Designing a minibinder against a bacterial Imm33-like domain-containing protein

Target sequence: MADDPAALRTQQEALCARHGLQAVEPEEMVAVAMSTLGRMPIYGTRIALSEGDNVSWFFHCGEYSDADDFYQPLHAAHLSTYLPSVLPYLRLPPGARFIIDAAGYEDIWMA

Starting binder, 90 residues: RFPLASMLPALRRFIRRLPPGDAQVAVAFILGRLSPRDRARLVRVFRRNAGRLSPEERRELLEAFRANRERILRHVSEEEYEEIVAALEQ

Predicted structure:
């Protein structure tokens, strides 16, 4: 059940519906600040996709850095290994932002 | 069940406007999980960022602080509490 793609998609679509949002298919690639994994809170930002770009999702944990190499590309299929807690949010449309903490904090909004 | 859950509506609006490092401290505060180091940072978070709030948002947050004074004092000193209130009153 936990690894059922249909169950995950249903969860993602239900989240969007609870917020009055149309679910949008995620790209195959996301951007993750890999050096920040394990910290809290977890931040997600989905930007509008520019022509020629294939990454709309940006995730980091804890403190942000302006370093040019802060984010690394990651295939979304690998999120279940590296940052599974963001999986429910992946179908939130461009403009979505969230902050979550494993201790139970969750905030989702449209920017 | 957060110790400061009654403050969540006002604090969410504030947290949304914060730089991520500052948001980390404010999230720890509402969860009742401030480290000793982060207590000192909390006052600076409010001082640096109160101006990001509208007058209405700032009033709402100030009211939440005052309504929850005794609970907040379980996590910060009286001096820290007063400094945060002062920052929100500007």

The site on the target combines strand residues, including Y43, D101, Y105, D107 and W109, with loop residues such as P41, E63 and A103. It offers both aromatic surfaces and acidic side chains, which the binder meets mainly with its first two helices and the adjoining loops. All structures and outcomes here are inferred from computer predictions, not measured. Each step makes one or more replacements in the template, the best binder so far.

1. Q24V replaces a helix 2 glutamine that lies against target P41 and forms a backbone hydrogen bond with Y43. The variant ranks far lower, and no reliable binding mode emerges. Valine is shorter and less suited to helices, which may matter in this sequence context.

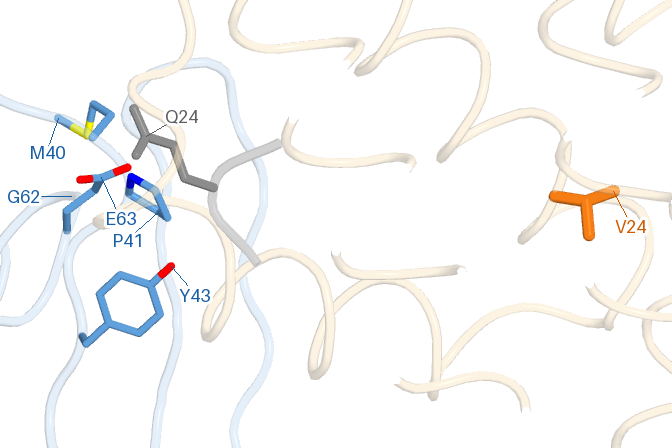
Q24V is overlaid on the template's pose near target P41 and Y43, with the old side chain gray, the new one orange and target residues blue. Only one of the repeated predictions is pictured each time, with dashes for its possible hydrogen bonds; the text counts only contacts that most of the models share.

2. R33K alters a loop arginine that makes a salt bridge with target D101 and touches A103. It is predicted to be very harmful, leaving the binder's placement uncertain. Because lysine keeps the charge, arginine's reach or its forked guanidinium group probably matters.

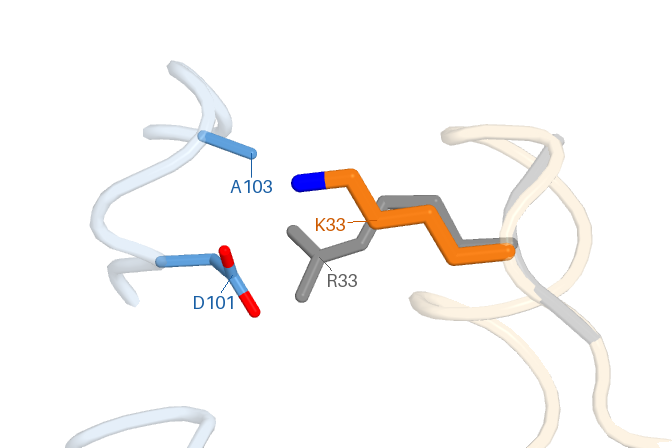
R33K is overlaid on the template's pose beside target D101 and A103.

3. R16L acts on helix 1, where arginine pairs with target D107 and rests against W109. Affinity is expected to fall sharply. The complex cannot be modelled with confidence, plausibly because leucine has no charge with which to hold the aspartate.

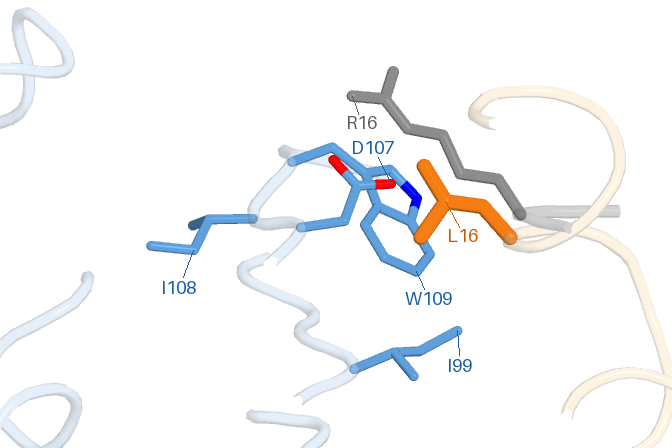
R16L is superimposed on the template's pose near target D107 and W109.

4. L31S exchanges a helix 2 leucine, in contact with target D101 and A103, for serine. This design ranks higher and becomes the template. S31 has no stable partner, while binder P20 gains target G62 but loses Y64 and its hydrogen bond to Y43, and binder L8 leaves target Y105. Removing a greasy side chain from beside an aspartate may be the benefit.

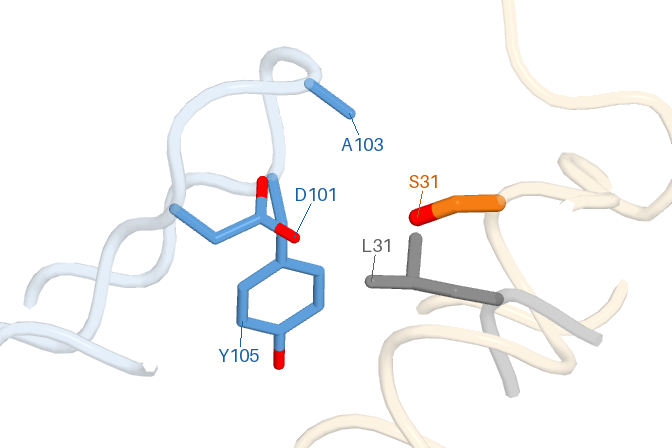
L31S is shown with target D101, A103 and Y105.

5. L11M changes a helix 1 leucine that has no persistent contact with the target. The replacement is predicted to be helpful and is carried forward. Methionine finds no lasting partner either, so the contacts do not explain the gain.

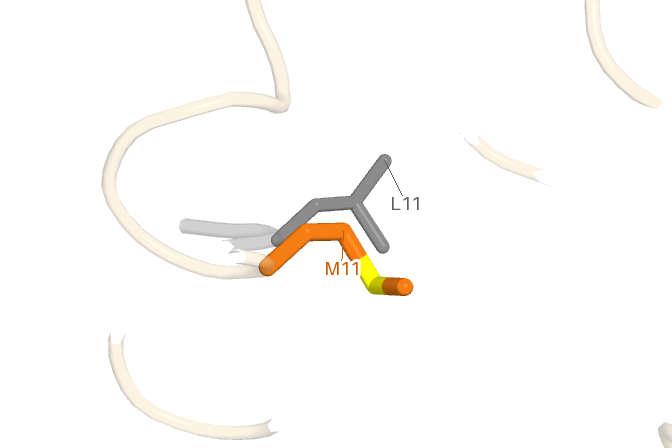
L11M is shown with no target residue close enough to draw.

6. A23E puts glutamate in place of a helix 2 alanine that grazes target P41 and Y43. It underperforms badly in silico, with no dependable docking geometry. There is probably too little room here for a larger side chain, particularly a charged one.

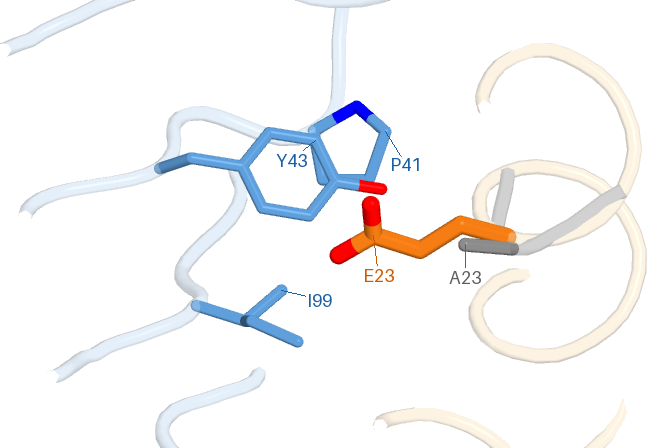
A23E is overlaid on the template's pose near target P41, Y43 and I99.

7. R33Y replaces the arginine that engages target D101 and A103 with an aromatic residue. The result ranks far lower. Tyrosine still touches A103, but the salt bridge is gone, and binder Q24 loses contact with target M40. Together with step 2, this suggests that D101 needs a partner with both the charge and the shape of arginine.

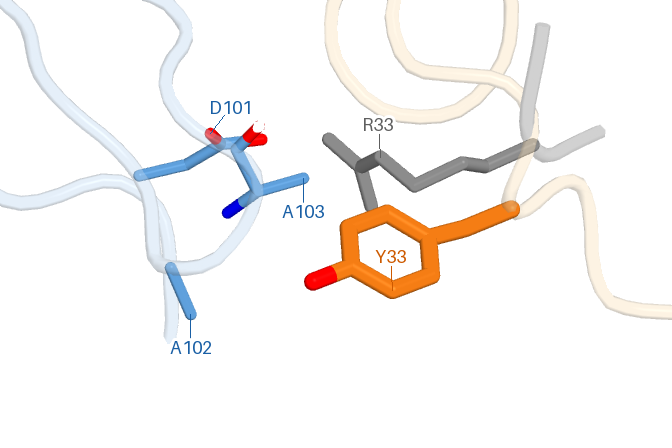
R33Y appears beside target D101, A102 and A103.

8. R12H+A23L changes both helices. In the template, R12 forms a salt bridge with target D107 and a hydrogen bond to the backbone of E106, while A23 brushes target P41 and Y43. The pair is predicted to be severely damaging, and its position on the target is unresolved. Histidine is shorter and mostly neutral, and leucine may crowd the interface; either could be responsible.

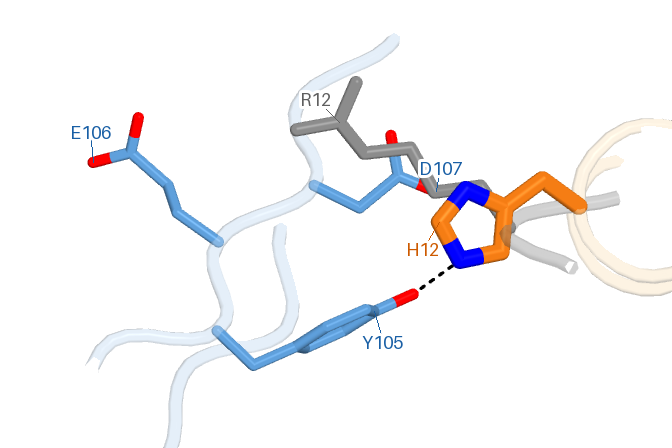
R12H is shown with target Y105, E106 and D107.

9. P20W replaces a helix 2 proline lying against target Y43, G62 and E63. This is expected to reduce affinity. Tryptophan contacts target Y43, H60 and Y64, with a backbone hydrogen bond to Y43 and a hydrogen bond to H60, while binder Q24 loses target M40. These contacts do not readily explain the decline, though proline's rigidity may be useful here.

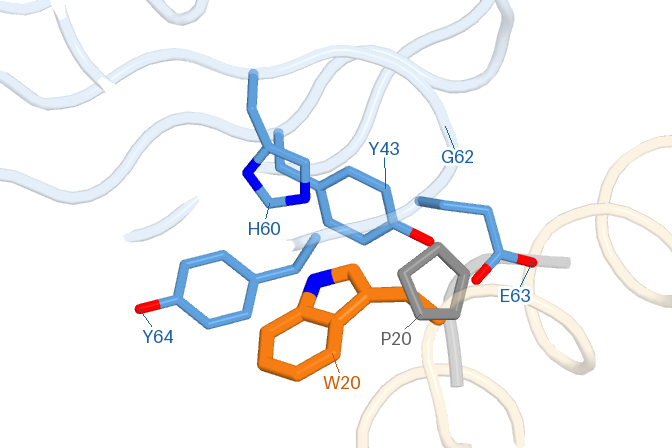
P20W appears among target Y43, H60, G62, E63 and Y64.

10. R16L+S31M removes the arginine that meets target D107 and W109, along with a serine that only skims target Y105. The design ranks far lower and has no trustworthy bound arrangement. Step 3 suggests that losing R16 could be enough, leaving the effect of methionine unknown.

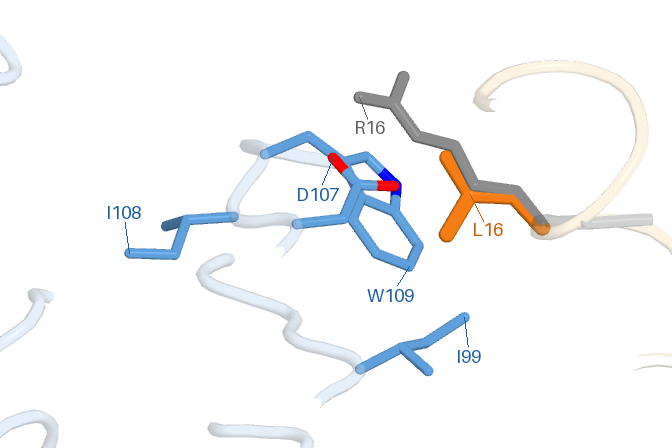
R16L is overlaid on the template's pose near target I99, D107 and W109.

11. R16M substitutes a long, flexible, neutral side chain for that same partner of target D107 and W109. It is predicted to be very harmful, and no convincing complex forms in the model. Since neither leucine nor methionine serves, hydrophobic contact with W109 seems insufficient without the salt bridge.

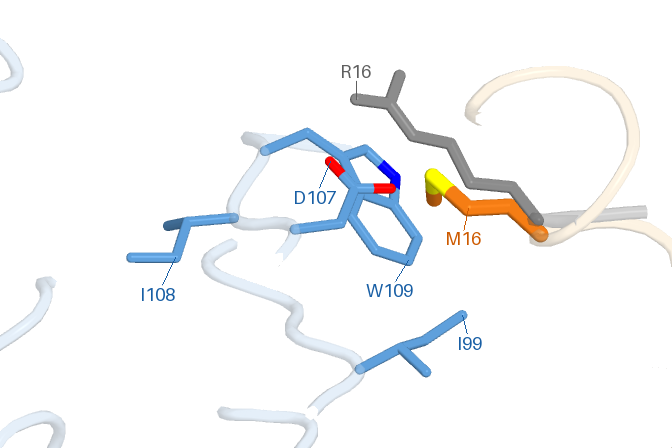
R16M is superimposed on the template's pose near target D107 and W109.

12. A23T modestly enlarges the alanine that lightly touches target P41 and Y43. The variant underperforms by a wide margin in silico. Threonine makes the same faint contacts, but neighbouring binder Q24 loses target M40 and P41. As with glutamate, extra bulk at position 23 may keep helix 2 from seating closely.

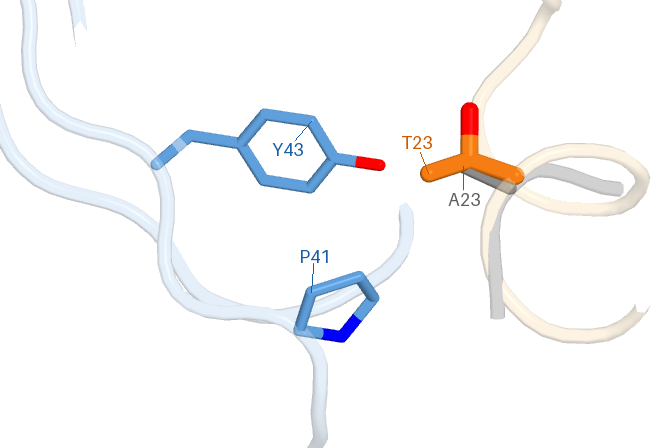
A23T is shown beside target P41 and Y43.

13. R12E+I15M alters two helix 1 residues: the arginine bonded to target D107 and the E106 backbone, and an isoleucine resting on target Y105. The combination is expected to reduce affinity greatly, and the binder cannot be placed reliably. Repulsion between glutamate and D107 is a likely cause, although the two replacements are not tested separately.

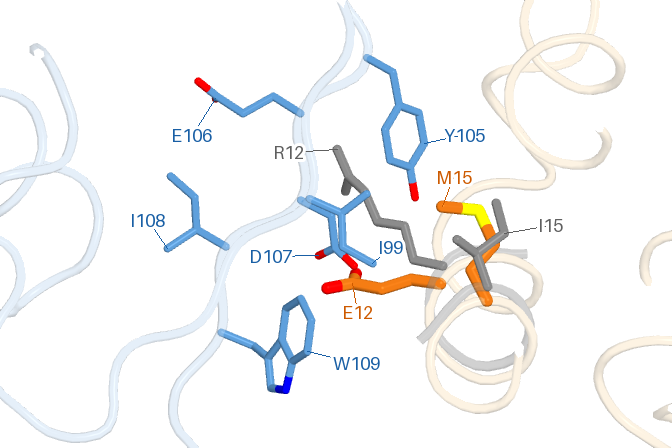
R12E+I15M is overlaid on the template's pose near target Y105, E106 and D107.

14. A28K introduces lysine at a helix 2 position with no stable target contact. It ranks far higher and becomes the template. The lysine only grazes target M40, but binder Q24 gains a hydrogen bond to target E63 and binder V27 reaches target I99. Q24 loses target M40, and binder R33 loses target A103. Added positive charge may suit this acidic site, or the helix may settle more favorably.

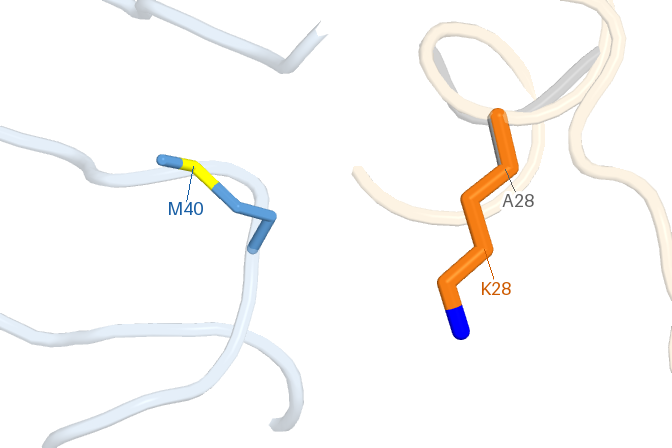
A28K is shown near target M40, with the old binder overlaid on the new pose.

15. K28A+S31R removes the lysine near target M40 and replaces a serine that now hydrogen-bonds to target D101. The pair is predicted to be strongly damaging. R31 touches target A103 and bonds to its backbone, while A28 has no steady partner. Binder Q24 regains target M40 but loses its hydrogen bond to E63, and binder V27 loses target P41 and I99. Undoing step 14 may account for the drop, so R31 cannot be judged alone.

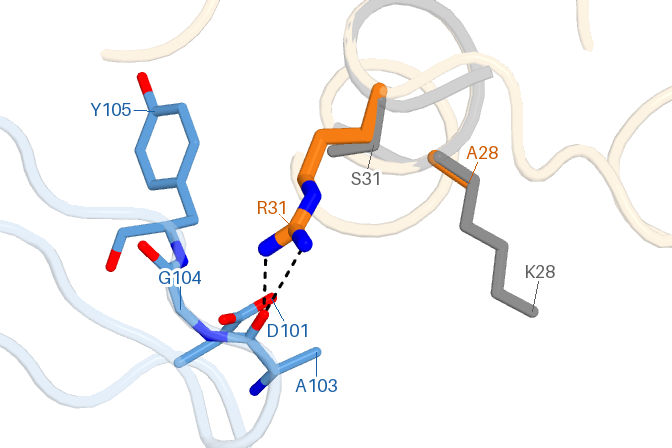
K28A+S31R is shown near target D101, A103 and Y105, with the old binder overlaid on the new pose.

16. F2L+Q24V changes a loop phenylalanine lying on target G104 and Y105, and the glutamine that contacts target P41, G62 and E63 and hydrogen-bonds with Y43 and E63. The design outperforms the template in silico, and both replacements are kept. L2 covers target A103, G104 and Y105, and V24 meets target P41, Y43 and G62. Binder K28 now lies against target P41 and G62 and bonds to the G62 backbone, while binder V27 and S31 lose their contacts with target D101. Q24V alone ranks far lower in step 1, so its effect probably depends on context, perhaps on K28 or L2. Neither replacement can be given sole credit.

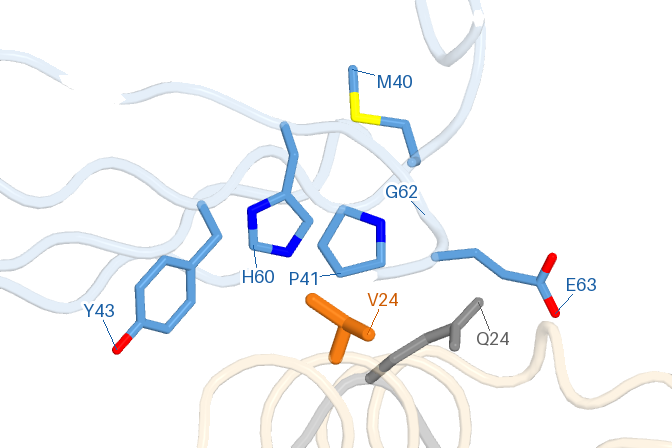
Q24V appears among target P41, Y43, G62 and E63.

17. V27A trims a helix 2 valine that sits against target P41, I99 and Y105. The variant ranks far lower. Alanine scarcely reaches those residues, binder I15 loses target Y105, and binder K28 loses its hydrogen bond to target G62. Valine's bulk probably fills a hydrophobic space and supports the surrounding contacts.

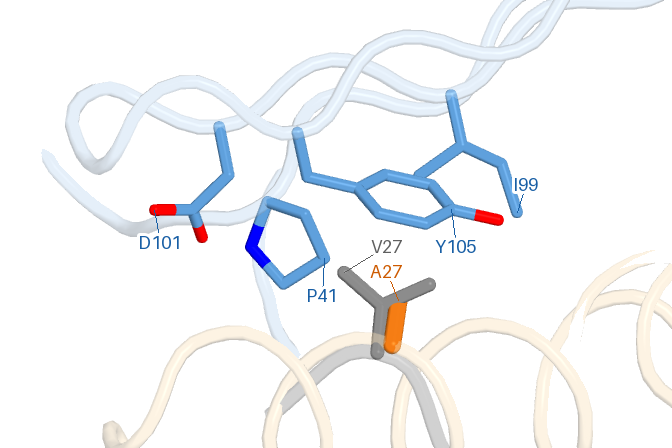
V27A is shown with target P41, I99, D101 and Y105.

The best design is that of step 16, which carries F2L+L11M+Q24V+A28K+L31S. It ranks far higher than the starting binder, and its interface is predicted with confidence.

Final sequence: RLPLASMLPAMRRFIRRLPPGDAVVAVKFISGRLSPRDRARLVRVFRRNAGRLSPEERRELLEAFRANRERILRHVSEEEYEEIVAALEQ

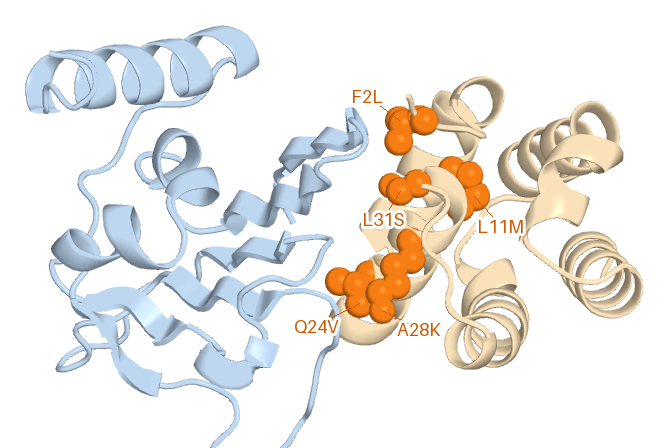
The final complex is shown with the target pale blue, the binder pale orange and the side chains that differ from the start as orange spheres.

For this target, the predictions favor a hydrophobic patch bordered by arginines. Binder R16 pairs with target D107 and lies on W109, and binder R33 pairs with target D101, where even lysine is a poor substitute. Binder R12 contacts target D107 and the E106 backbone and also seems worth keeping, though it is only changed alongside other residues. Nonpolar binder residues L2, L8, I15, V27 and I30 gather around target Y105, with position 27 needing more bulk than alanine supplies.

Near target P41, Y43 and G62, the predictions favor proline at binder position 20, alanine at 23 and lysine at 28, with valine at 24 supported only in the final combination. Serine is preferred to leucine at 31. The changes to avoid, by the same predictions, are removing these arginines, enlarging A23, shrinking V27 and putting tryptophan at position 20.